# Nanobody substitutions against a lipocalin-like protein

The target was a lipocalin-like domain-containing protein from Flavobacteriia, possibly one domain of a longer chain. The site spanned strands and loops bearing aromatic, polar and charged side chains.

Target sequence: MRNLILLLILISVTACSNNSKEMVNAMEGYWNIETVTLPDGSEREFPFSNHMDHFEIEGYNGVKNRVSPTYDGGFINYGSPVSFTWEVVDQDVVLTFKDGDSRYQQTLKKCNGSTLILLHDNGTEYIYKAHENAQE

Starting nanobody: ELQLVESGGGLVQAGGSLTVSCAASGDISNIVDMGWSRQAPGKERELVAEISFLDITNYADTVKGRFTISRDNAKNTLYLQMNSLKPEDTAMYYCAAVRDRGLFLEPHWGQGTQVTVSG

Co-folded model of the target and the binder:
Amino acid sequence: MRNLILLLILISVTACSNNSKEMVNAMEGYWNIETVTLPDGSEREFPFSNHMDHFEIEGYNGVKNRVSPTYDGGFINYGSPVSFTWEVVDQDVVLTFKDGDSRYQQTLKKCNGSTLILLHDNGTEYIYKAHENAQE
Amino acid sequence: ELQLVESGGGLVQAGGSLTVSCAASGDISNIVDMGWSRQAPGKERELVAEISFLDITNYADTVKGRFTISRDNAKNTLYLQMNSLKPEDTAMYYCAAVRDRGLFLEPHWGQGTQVTVSG
Repeated sequence: MRNLILLLILISVTACSNNSKEMVNAMEGYWNIETVTLPDGSEREFPFSNHMDHFEIEGYNGVKNRVSPTYDGGFINYGSPVSFTWEVVDQDVVLTFKDGDSRYQQTLKKCNGSTLILLHDNGTEYIYKAHENAQE
Repeated sequence: ELQLVESGGGLVQAGGSLTVSCAASGDISNIVDMGWSRQAPGKERELVAEISFLDITNYADTVKGRFTISRDNAKNTLYLQMNSLKPEDTAMYYCAAVRDRGLFLEPHWGQGTQVTVSG
């Protein structure tokens, strides 16, 4: 029985386990804001489901849109789109948003198929849940 | 700063009707969602009804067909018409709103108005 085979399997598994690009690509889609954690650790619930963020990802670029569902099952943008870029800084995925001449950063703390967590550079943390399409 | 003040709560008999109101004042710019949540003693707060800036409504299943949310934009006032009231509707009713601050969405809560439905 071969230690080399076990080592190659282990190297293969660890090489696939931590992909920042895969995590950012998982941001693609529609997300409801569930809670906000303030810098002092206090939480505030969002009371409603009619406001969402829509993220579009293309390589190292993205666009954030503020959207609301419509009665026909679609979405309408109601805020100005905000462009961003992303990069890895000290093992953190950092998004840099540009709104005119203003810039701000958020750290992507978590993104899987159901949960998205963004930490704003002012210390506020936004917790999102993936929006599921309803059957007509 | 946005202020939300509820009114119209009170005691009503089962089967009766009541309207609660929520006056929004102060910085009312960019409100994108408004609605009502309720909390009975010993229970979690639950969404009752919401209305977006596009007039898209959503209701809890427990109140569909009995409650109607509406908004008077000229008065910056949100209403909840509650019909066919049941003892189970007894709760503190909270007005809430979400403002779009550009970089983030900001939730606001009122102090609540008590609705008590007696048999």

All structures and binding outcomes here were computed, and none was measured experimentally. Numbering runs sequentially along each chain and follows no antibody scheme. Each variant was made from and compared with the template, the best design up to that point.

## D33→S and S52→T

D33→S in CDR1 with S52→T in CDR2 gave a predicted loss. D33 had rested against target F48 and H51, while S52 had no steady partner. The variant could not be placed reliably, leaving the cause unclear.

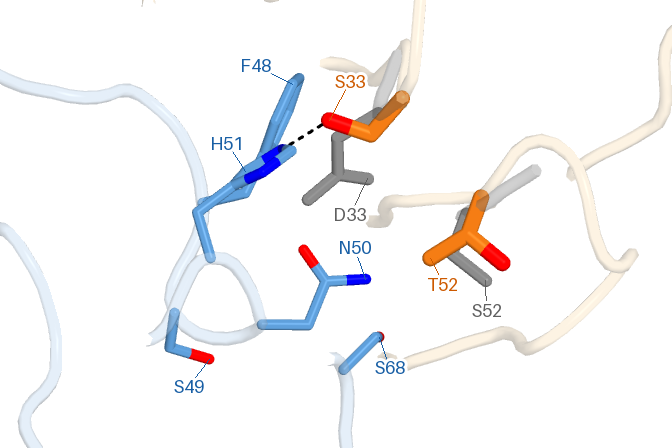
D33→S and S52→T near target F48, N50 and H51, with old side chains gray, new ones orange and target residues blue. Here and below, any dashes link polar atoms that lie close in one sampled model; a bond that most other predictions lack is treated as absent in the text.

## D33→A, I56→D and E106→P

Together, D33→A, I56→D and E106→P were computed to be strongly unfavorable, and no dependable binding mode emerged. Alanine removed the carboxylate beside target H51, aspartate put a charge where I56 had met target Y71, and proline constrained CDR3 where it had only grazed target F46. Any of these could have contributed.

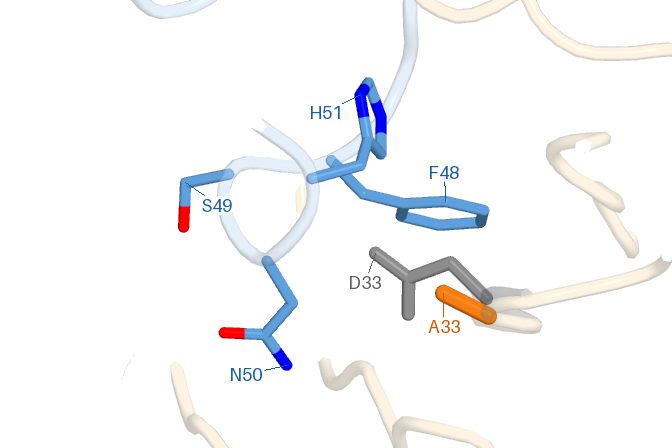
D33→A near target F48 to H51, with the variant laid onto the template's pose.

## T57→V and F104→Y

T57→V in CDR2 and F104→Y in CDR3 left predicted binding about unchanged, and neither was kept. Residue 57 hydrogen-bonded to target Y71 through its backbone, a bond valine preserved. Tyrosine retained the contact with target Y126 and added one with H120, without evident benefit.

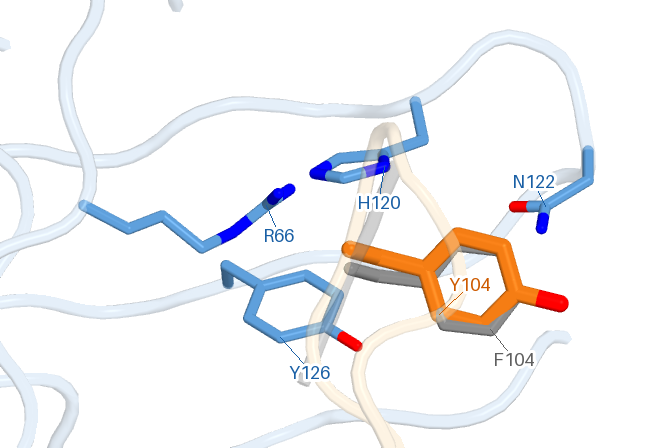
F104→Y near target H120 and Y126.

## I56→V and L103→F

The variant with I56→V and L103→F was predicted to bind better and became the template. V56 still lay against target Y71 and gained a backbone hydrogen bond to N50. In CDR3, F103 kept leucine's contacts with target K64 and Y104, reached H120 and added a backbone bond to R66. Binder D33 and N58 also formed hydrogen bonds to target N50, so the gain may have had several sources.

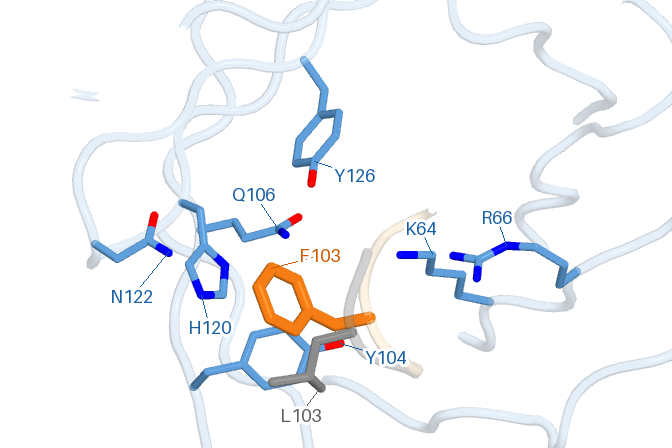
L103→F near target K64, R66, Y104 and H120.

## D100→Q and G102→W

A large predicted loss followed D100→Q and G102→W in CDR3, with the nanobody's placement uncertain. Both original residues had held target R66, D100 by a salt bridge and G102 through its backbone. Losing the charge or crowding the loop with tryptophan may have disrupted that hold.

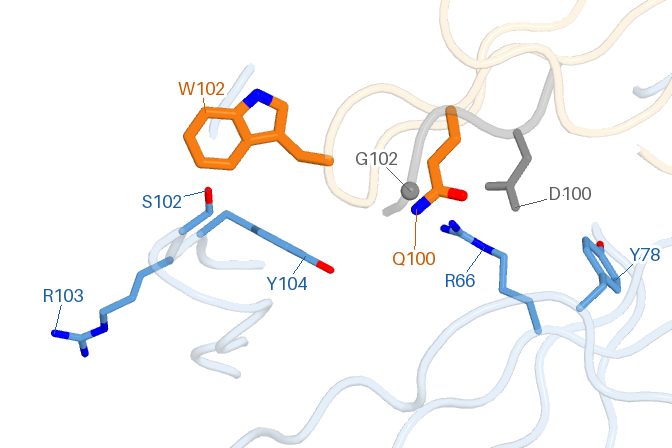
D100→Q and G102→W near target R66 and Y78.

## D33→T and V98→I

With D33→T and V98→I, the nanobody was far less likely to bind, by the model. D33 had hydrogen-bonded to target N50 and H51, and V98 in CDR3 had sat against target F46 and F48. No reliable complex showed whether the missing carboxylate or the added bulk mattered more.

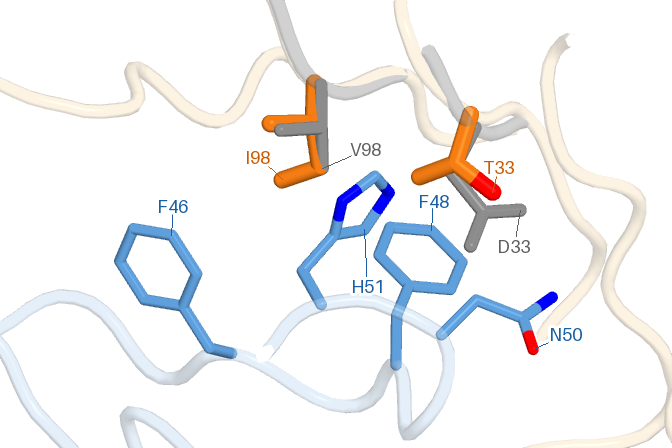
D33→T and V98→I near target F46, F48, N50 and H51.

## F53→Y, D100→M and F103→K

F53→Y, D100→M and F103→K were computed to be unfavorable as a set. In CDR2, F53 had contacted target H51 and Y78, whereas tyrosine only brushed Y78. M100 reached target Y78 but gave up the salt bridge to R66. K103 paired with target D99 while losing the H120 contact and backbone bonds to K64 and R66. The new salt bridge apparently did not compensate.

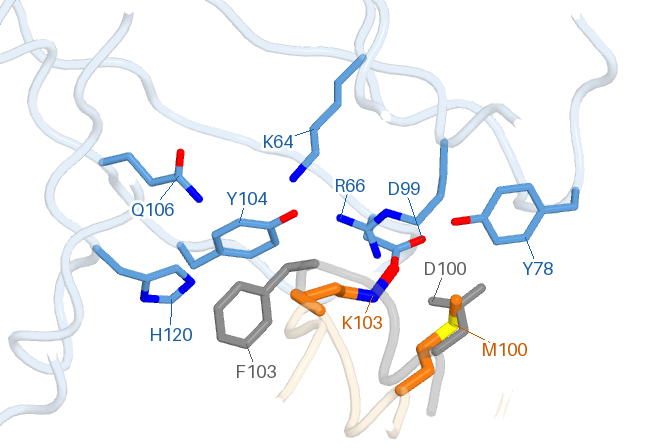
F103→K and D100→M near target R66, Y78, D99 and Y104.

## G102→R and F103→Y

The variant carrying G102→R and F103→Y was predicted to bind worse. R102 formed a salt bridge with target D99, and Y103 hydrogen-bonded to target S102 and Y104. These replaced backbone bonds to target K64 and R66, suggesting that CDR3 had shifted to a less suitable position.

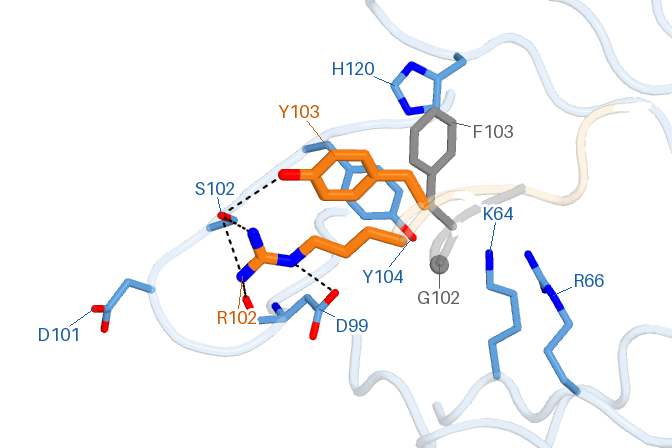
G102→R and F103→Y near target R66, D99, S102 and Y104.

## S52→N and F53→I

S52→N and F53→I produced a predicted loss. Residue 52 exchanged its contact with target N50 for a hydrogen bond to S68. I53 found no lasting partner where phenylalanine had met target H51 and Y78, perhaps because it lacked the ring's reach. Binder V56 also let go of target N50 and Y71.

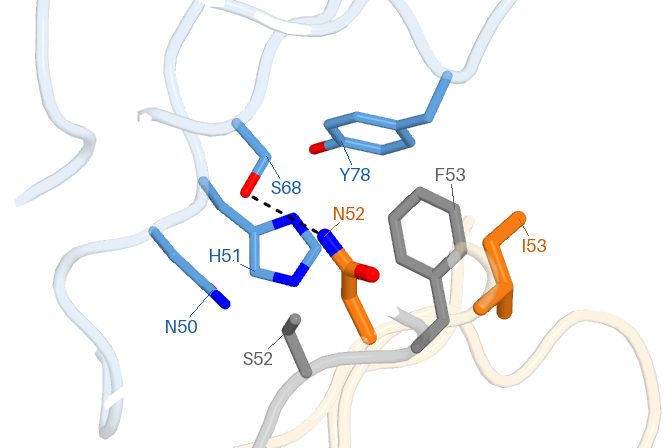
S52→N and F53→I near target N50, H51, S68 and Y78.

## V56→A and F103→T

By the model, V56→A with F103→T made binding less likely. A56 lost target Y71 and only skimmed N50. T103 kept target Y104 but lost H120 and the backbone bonds to K64 and R66. The smaller side chains probably buried less nonpolar surface.

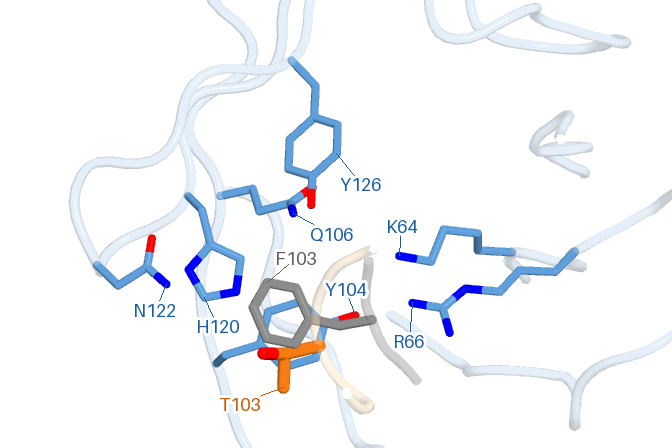
F103→T near target K64, R66, Y104 and H120.

## D33→S and G35→K

The CDR1 pair D33→S and G35→K was computed to be highly unfavorable and yielded no trustworthy placement. Serine may have been too short to replace aspartate's bonds to target N50 and H51. Lysine added bulk and charge where glycine had just grazed target F48.

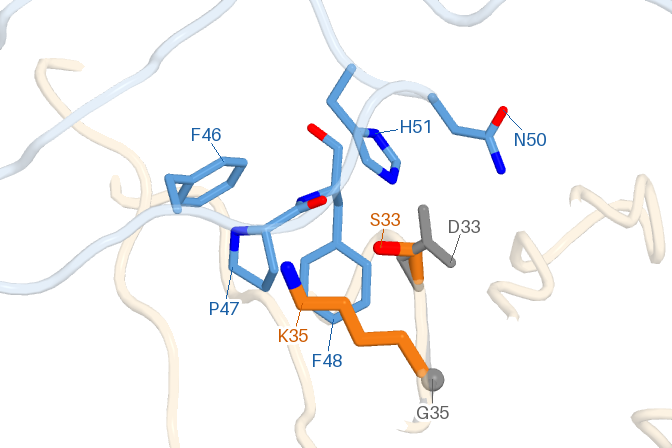
D33→S and G35→K near target F48, N50 and H51, with the variant laid onto the template's pose.

## L54→I and L105→G

L54→I in CDR2 and L105→G in CDR3 brought a predicted gain, and both entered the template. I54 settled against target T70, which leucine had touched only lightly. G105, however, gave up leucine's packing against target I33, F46, H51 and R66. Binder V98 picked up target H51, but the contacts did not fully explain the gain.

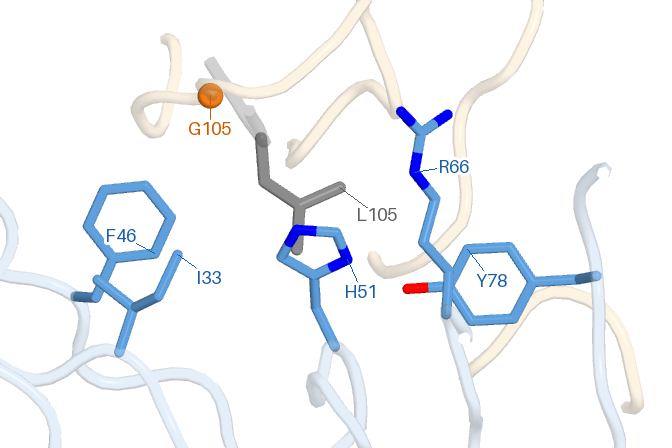
L105→G near target I33, F46, H51 and R66.

## F104→E, G105→L and P107→A

F104→E, G105→L and P107→A in CDR3 were computed to be favorable and were carried forward. E104 replaced ring packing against target Y126 with a hydrogen bond. The restored L105 covered target F46, H51 and R66, while A107 kept target F46 and exchanged F48 for R44. Since both removing and restoring L105 accompanied gains, its own contribution remained unresolved.

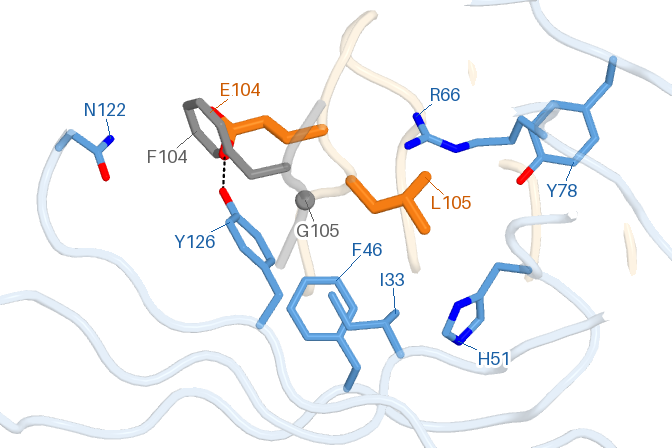
F104→E and G105→L near target F46, H51, R66 and Y126.

## R99→V and F103→I

R99→V with F103→I made the nanobody more likely to bind, by the model, giving a new template. Neither residue at CDR3 position 99 contacted the target steadily. I103 kept the backbone bond to target R66 and the packing against Y104, but lost H120. The benefit may have been indirect, as binder V32, D100 and L105 gained packing against target H51, R66 and Y78, respectively.

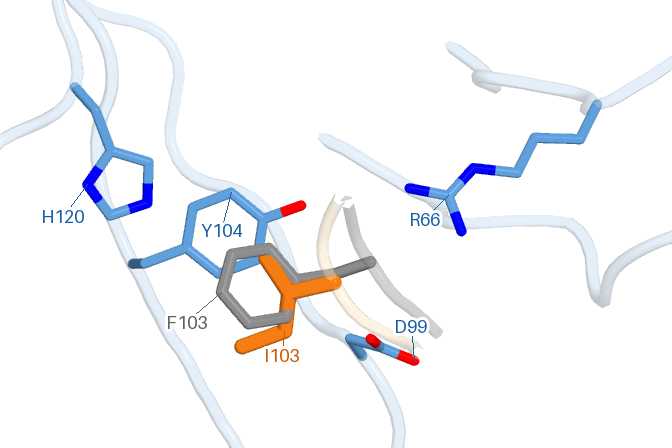
F103→I near target R66, Y104 and H120.

## S52→L, F53→Q and I54→W

With S52→L, F53→Q and I54→W in CDR2, the nanobody was predicted to bind far worse. L52 and Q53 retained only glancing contact with target N50 and Y78, respectively. W54 left target T70 for S68 and Y78, and binder D33 lost its bonds to target N50. The added bulk may have displaced the nanobody.

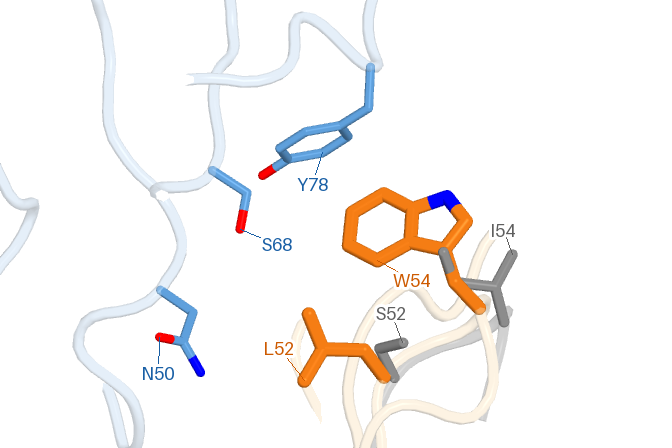
I54→W and S52→L near target N50, S68 and Y78, with the template laid onto the variant's pose.

## The final design

The best design was the template reached with R99→V and F103→I. It also carried L54→I, I56→V, F104→E and P107→A, and was predicted to bind far better than the start, with a confidently modelled interface.

Final sequence: ELQLVESGGGLVQAGGSLTVSCAASGDISNIVDMGWSRQAPGKERELVAEISFIDVTNYADTVKGRFTISRDNAKNTLYLQMNSLKPEDTAMYYCAAVVDRGIELEAHWGQGTQVTVSG

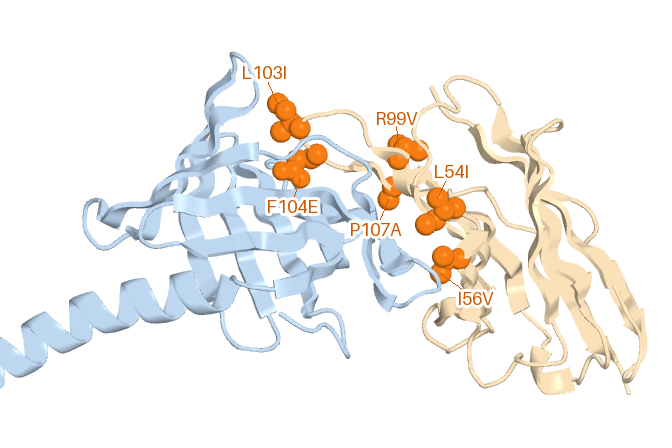
The final complex, with the target pale blue, the nanobody pale orange and side chains differing from the start as orange spheres.

## What the predictions favored

The predictions favored nonpolar cover for target F46, P47 and F48, supplied by binder L47, A96, V98, L105, A107 and W109. Beside this patch, binder D33 and E50 hydrogen-bonded to target N50. In CDR2, aromatic F53 suited target Y78, and aliphatic I54 and V56 suited target T70 and Y71.

Target R66 anchored CDR3 through backbone bonds with binder G102 and I103 and salt bridges with binder D100 and E104. E104 also paired with target K64, despite lying near the like charge of target D53. Binder position 103, against target Y104, fared best in variants with nonpolar isoleucine or phenylalanine.

Because substitutions always came in groups, these preferences remained inferences. The predictions argued against replacing binder D33, F53 or D100, enlarging G35 or G102, or trading the bonds to target R66 for a salt bridge to target D99.